# A minibinder along a strand of a GNAT acetyltransferase

A phenylalanine stood out on one strand of the target, a GNAT superfamily N-acetyltransferase from Micromonosporaceae. Its backbone paired with the first strand of a 71-residue minibinder, while its ring lay against the binder's first helix. All structures and outcomes described here are computed predictions, plausible but untested by experiment.

Target sequence: MMNQIAVRVADPEDGMTIAALQKTTWQATYGEWIPDVVAGLDLSRTAHNWSAAATRHGQRVAVAEGPDGIQGFAWSGPPEESEPEGTGELLALYVLPEAQGRGVGSLLLADSMTWLSAQGYTGCVVWALERYAPARRFYERSGFVPASATRFWRGLTEVRHWRDLR

Starting binder, the first working design: EKLTKEEKKEIIEKLKGKDLKGAEDIRLIHHEDGSLEVYFTKDDEDLMLRYLPTEDGDYKLVKKEKRKMLR

Predicted starting complex, target first:
């Protein structure tokens, strides 16, 4: 039942809610592998950073909001690492564990792809954790193609996934 | 060729004593052509180093670049 979930651009007032959501989803996703990184996520600083990002030009922070509040968020913009010209990036997409499997991620992804295309990007990259099959399956079913390039962060390997936006 | 998780870890540890001294938020990208790009933050600057593989299985620094901050 997704008729009560809507995607909107984040406001600066959402910073703490997004930060708390990020910590919850990081615990669920990474807690067994890098628990000290999850534990060290400073909610106050993270909330401040999301509040600033919500108004920053050239990128988009979007939230999926339903009757029970914000259920997930996405962050899109120019890539942080070198990419071919015309490539945008889905920098983050997280959905609360209890909201997973209900289409929230698909709504956020569709919003992100629409916005990136509207900005003139012709392709999109996302880095998905190699060992986290649910996220990789989600992106692949959504039209992303995995590549051989890998990114190594905090002992974890991520695989580059790319999708045409044209 | 693919690098193992242990090989990537060893590369980062070696570089922490050299080019990455004092670096935070280290990300290593291993490209299909065998090159490495290492992104990190130091002294509130975002930086990138590019390495090419050598015949003896080591890496040679070929580029250092300041990156535009996105935050």
């Amino acid at each position: 039942m997704m008729n009560q979930i809507a995607v909107r651009v984040a406001d600066p007032e959402d910073g703490m809610t997004i930060a708390a959501l990020q910590k919850t989803t990081w615990q669920a996703t990474y807690g067994e592998w890098i628990p000290d990184v999850v534990a060290g996520l400073d909610l106050s600083r993270t909330a401040h950073n999301w509040s600033a990002a919500a108004t920053r030009h050239g990128q988009r922070v979007a939230v999926a909001e339903g009757p029970d509040g914000i259920q997930g968020f996405a962050w899109s913009g120019p890539p942080e690492e070198s990419e071919p010209e015309g490539t945008g990036e889905l920098l983050a997409l997280y959905v609360l564990p209890e909201a997973q499997g209900r289409g929230v991620g698909s709504l956020l992804l569709a919003d992100s792809m629409t916005w990136l295309s509207a900005q003139g990007y012709t392709g999109c990259v996302v880095w998905a954790l190699e060992r986290y099959a649910p996220a990789r399956r989600f992106y692949e079913r959504s039209g992303f193609v995995p590549a051989s390039a890998t990114r190594f962060w905090r002992g974890l390997t991520e695989v580059r996934h790319w999708r045409d936006l044209r | 060729e693919k690098l193992t998780k242990e090989e990537k870890k060893e590369i980062i540890e070696k570089l922490k004593g050299k080019d990455l001294k004092g670096a935070e938020d280290i990300r290593l990208i291993h490209h299909e052509d065998g090159s490495l790009e290492v992104y990190f933050t130091k002294d509130d600057e975002d930086l990138m180093l590019r390495y090419l593989p050598t015949e003896d299985g080591d890496y040679k620094l070929v580029k250092k670049e300041k990156r535009k901050m996105l935050r």

## The paired strand and its surroundings

The first design carried L28Y. Binder Leu28 made a backbone hydrogen bond with that phenylalanine, target Phe152, and also rested against it. The modelled interface deteriorated. No reliable binding arrangement emerged, perhaps because tyrosine was too bulky for the space beside the ring.

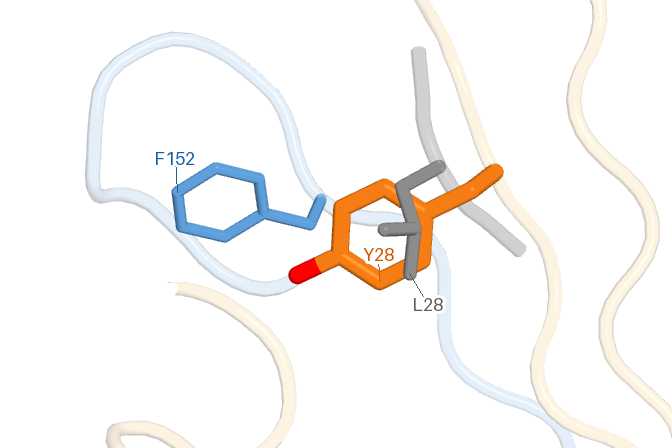
L28Y beside target Phe152, with the old side chain in gray, the new one in orange and the target in blue. Here and below, any dashes link polar atoms that lie close in one sampled model; the text counts only contacts that most of the models share.

F40Y added a hydroxyl to binder Phe40, a second-strand residue without lasting target contact. The modelled interface was essentially unchanged, and the starting design stayed. Tyr40 did not engage the target either, and the loss of a hydrogen bond from binder Arg67 to the backbone of target Glu80 had no evident cost.

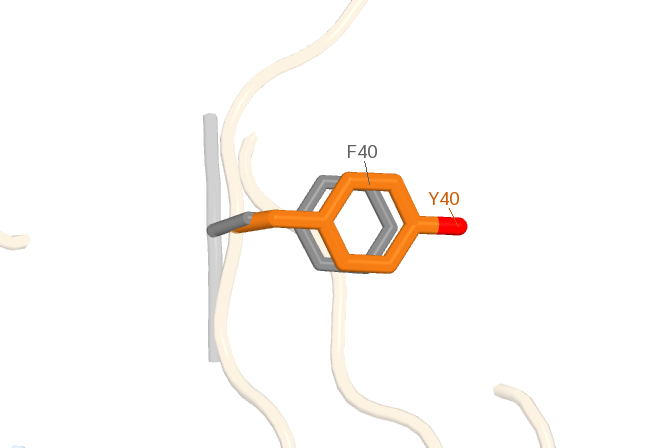
F40Y, with no target residue near enough to be drawn.

R27E reversed a charge on the first strand, where binder Arg27 formed salt bridges with target Glu80 and Glu81 and lay against Arg151 and Trp153. With this substitution the modelled interface deteriorated. The binder's position became uncertain, probably because attraction to the two glutamates had turned into repulsion.

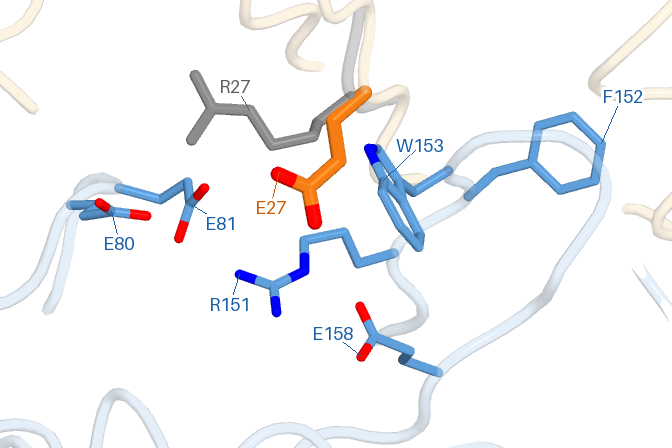
R27E overlaid on the earlier pose, with target Glu80, Glu81, Arg151 and Trp153 among the residues shown.

Farther along that strand, H31K replaced binder His31, which had no consistent partner on the target. The modelled interface improved, and this became the working design. Lys31 only grazed target Ser82 and Ala149, so its contacts did not explain the gain.

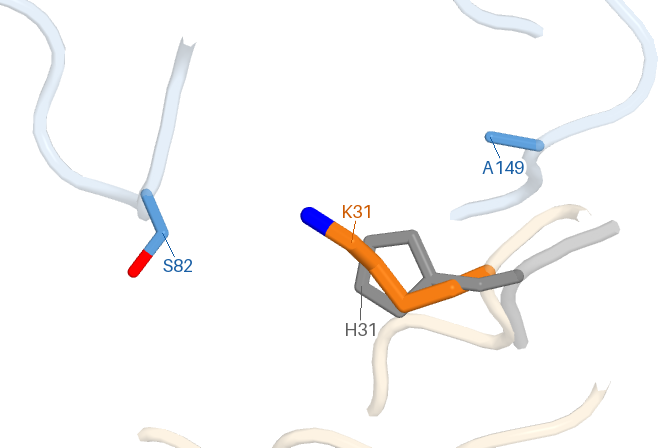
H31K near target Ser82 and Ala149.

L28F put an aromatic ring in place of binder Leu28, the backbone partner of target Phe152. The modelled interface deteriorated. Phe28 kept the hydrogen bond and touched Phe152, but binder Lys5 and Lys9 lost their packing against that residue. The new ring may have displaced the helix, a cost not offset by Lys5 leaving the like-charged target Arg131.

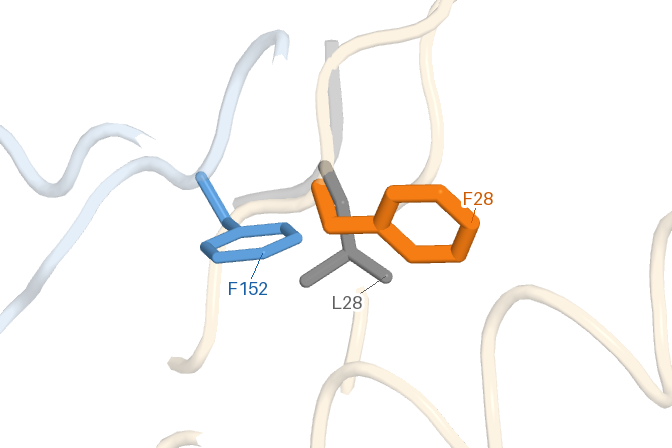
L28F beside target Phe152.

Next came I29E, at a first-strand isoleucine that nestled among target Glu81, Trp127 and Arg151. The modelled interface deteriorated sharply, leaving no dependable pose. A carboxylate was probably a poor match for the tryptophan ring and the neighboring negative charge.

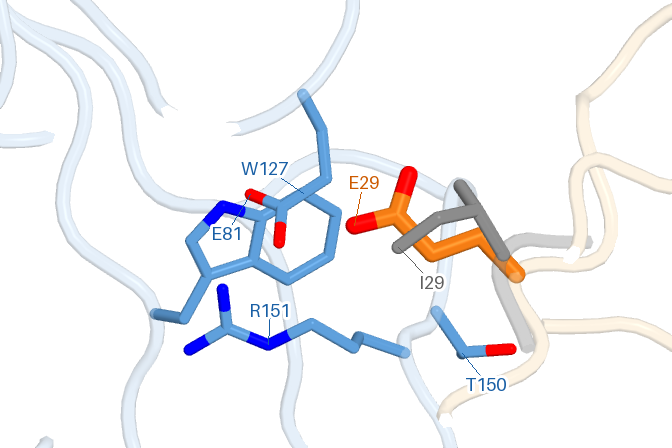
I29E overlaid on the earlier pose, with target Glu81, Trp127, Thr150 and Arg151.

## The loops and the sheet between them

E32W altered the loop after the first strand, where binder Glu32 leaned on target Ser148. A large deterioration of the modelled interface followed. The binder could not be placed with confidence, suggesting that this polar edge did not accommodate the large ring or the loss of the acid.

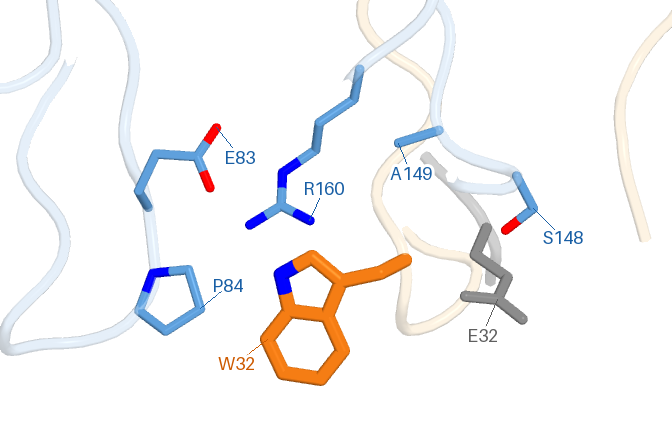
E32W with target Glu83, Pro84, Ser148, Ala149 and Arg160.

On the second strand, E37L replaced binder Glu37, which only brushed target Ser82. The modelled interface deteriorated severely, and no convincing complex formed. So slight a contact did not account for this, although the glutamate may have supported the binder's own sheet.

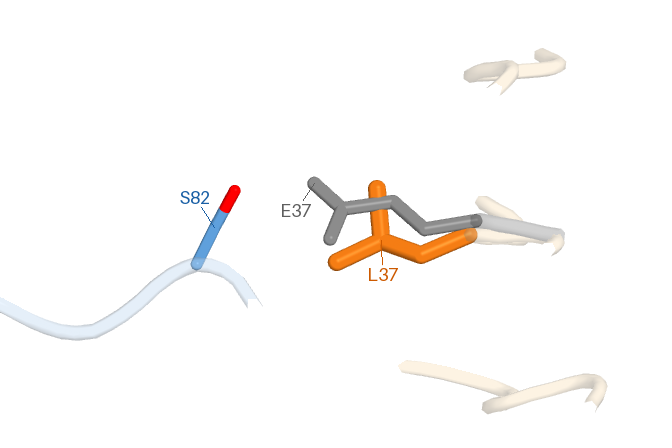
E37L overlaid on the earlier pose, near target Ser82.

L28Y was then tried in the working design containing Lys31, where binder Leu28 still paired with target Phe152. The modelled interface deteriorated here too. This time a pose emerged, with Tyr28 keeping the backbone bond and contacting Phe152. As with L28F, binder Lys5 and Lys9 came off Phe152 and Lys5 left target Arg131, consistent with crowding of the helix.

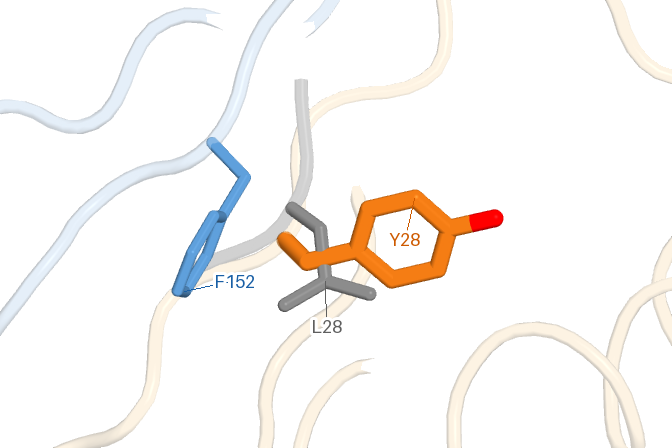
L28Y and target Phe152.

E32R swapped acid for base at binder Glu32, the loop residue against target Ser148. The modelled interface deteriorated greatly, with no trustworthy placement of the binder. Arginine and tryptophan both add bulk and remove a negative charge, so either effect could have been responsible.

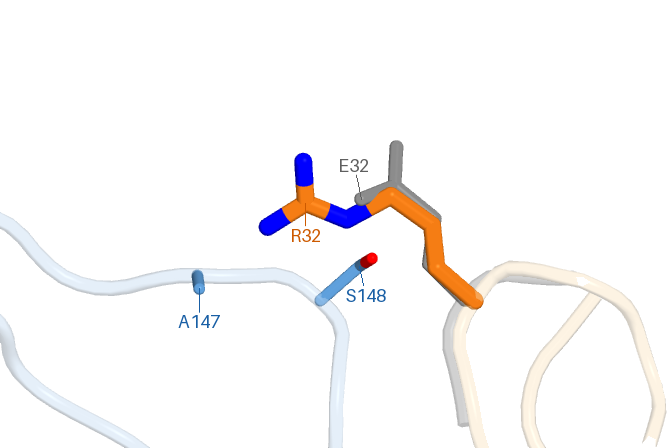
E32R overlaid on the earlier pose, beside target Ala147 and Ser148.

L28W introduced tryptophan at binder Leu28, across the backbone pairing from target Phe152. The deterioration of the modelled interface was large, and the binding arrangement was unresolved. The biggest of the three rings tried here had fared worst, supporting the idea of a size limit.

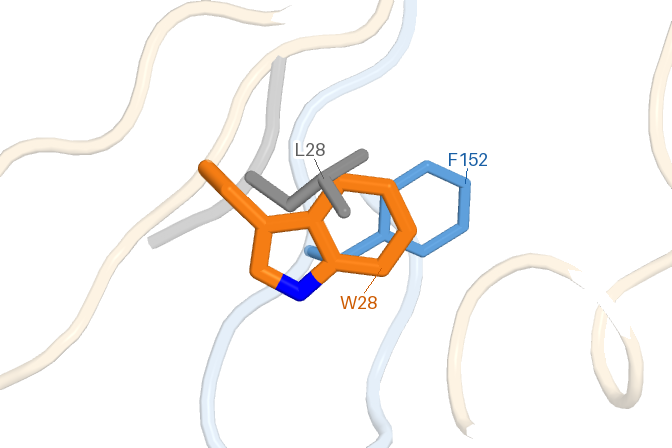
L28W beside target Phe152.

R67T shortened binder Arg67, a loop residue that skimmed target Pro79, Glu80, Glu81 and Ser82. The modelled interface held about level, and the working design kept arginine. Thr67 made no persistent contact, and binder Tyr39 lost a hydrogen bond to target Ser82. These interactions apparently contributed little.

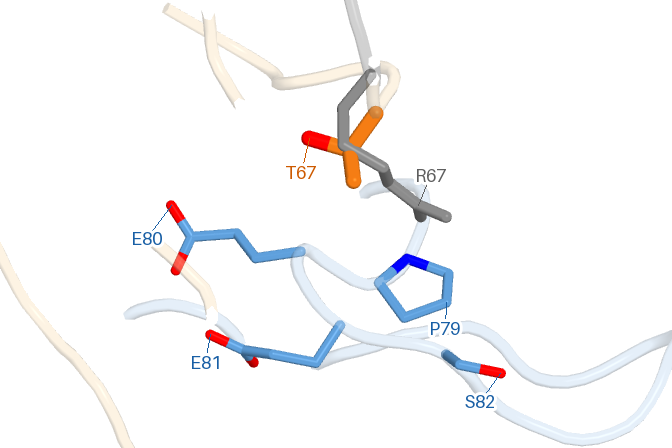
R67T near target Pro79, Glu80, Glu81 and Ser82.

I29Q placed a neutral amide at binder Ile29, which packed against target Glu81, Trp127 and Arg151. The modelled interface deteriorated markedly, and the binder found no reliable position. Charge alone therefore seemed unlikely to explain I29E, since both substitutions removed a branched, nonpolar side chain suited to the tryptophan and the hydrocarbon stems of its neighbors.

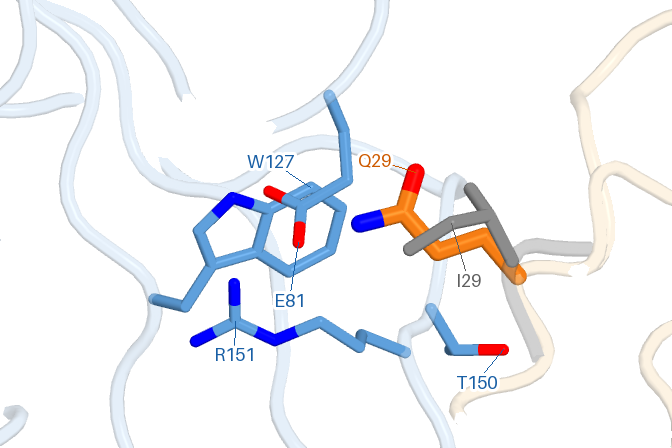
I29Q overlaid on the earlier pose, with target Glu81, Trp127, Thr150 and Arg151.

## The binder's helix and the target's acidic loop

K5D reversed a charge in the first helix, where binder Lys5 touched target Phe152 and sat close to the positive Arg131. The modelled interface improved substantially, and Asp5 joined Lys31 in the working design. Asp5 retained the Phe152 contact and gained a hydrogen bond to target Thr157. That bond and relief of the repulsion from Arg131 probably outweighed its new proximity to the negative target Glu130.

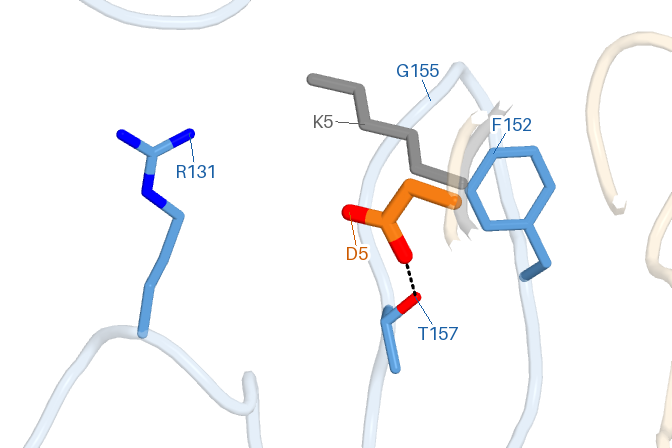
K5D with target Arg131, Phe152, Gly155 and Thr157.

One helical turn along, K9Q changed binder Lys9, which also rested on target Phe152. The modelled interface stayed much the same, so the substitution was not carried forward. Gln9 preserved the contact, implying that the packing did not require a positive charge.

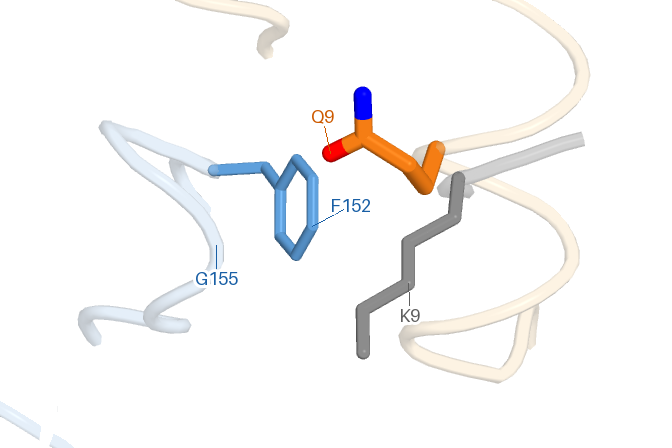
K9Q near target Phe152 and Gly155.

D46F replaced binder Asp46, a third-strand residue with no sustained target contact. The modelled interface improved, and the working design took up the substitution. Phe46 lay against target Glu80, while binder Leu70 gained packing with Glu80 and a backbone hydrogen bond to target Gln59. Binder Arg27 also came close to the like charge of target Arg151. Trading an acid for a packing surface may have let the binder settle against the acidic loop.

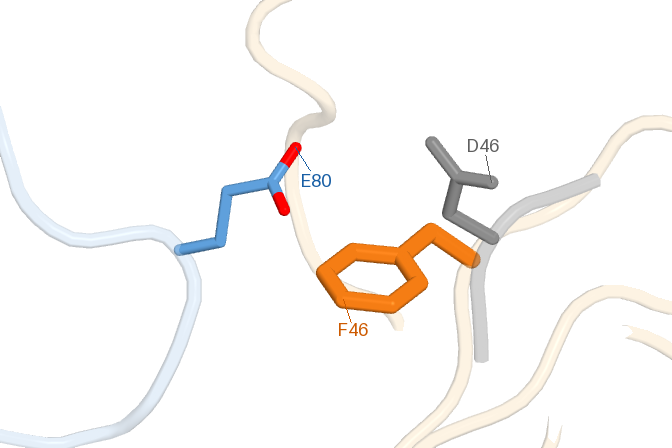
D46F beside target Glu80.

## The whole interface

The best design overall was K5D+H31K+D46F. Its modelled interface was confidently predicted and had improved greatly over the start. In this complex, binder Asp5 also formed a salt bridge with target Arg131.

Final binder sequence: EKLTDEEKKEIIEKLKGKDLKGAEDIRLIHKEDGSLEVYFTKDDEFLMLRYLPTEDGDYKLVKKEKRKMLR

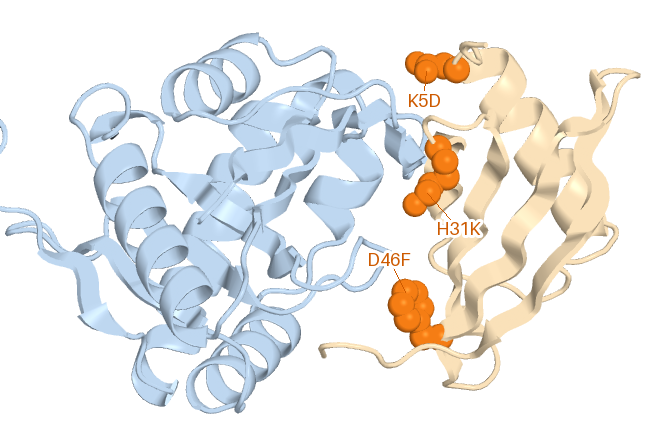
The final complex, with the target in pale blue, the binder in pale orange and the side chains of K5D+H31K+D46F as orange spheres.

The predictions favored a binder strand paired through the backbones of Leu28 and His30 with target Phe152 and Thr150. Along it, they preferred positive Arg27 facing target Glu80 and Glu81, a modest aliphatic side chain at 28, and nonpolar Ile29 against target Trp127. In the helix, binder positions 5, 8, 9 and 12 covered Phe152, with aspartate preferred at 5 and either lysine or glutamine accepted at 9. Around the edges, the favored binder residues were Lys31, Glu32, Glu37 and Phe46, while positions 40 and 67 tolerated the substitutions tried.

The changes predicted to be best avoided in the binder were an acid at 27, aromatic rings at 28, polar side chains at 29, bulky replacements for Glu32, leucine at 37, and a positive charge at 5 beside target Arg131.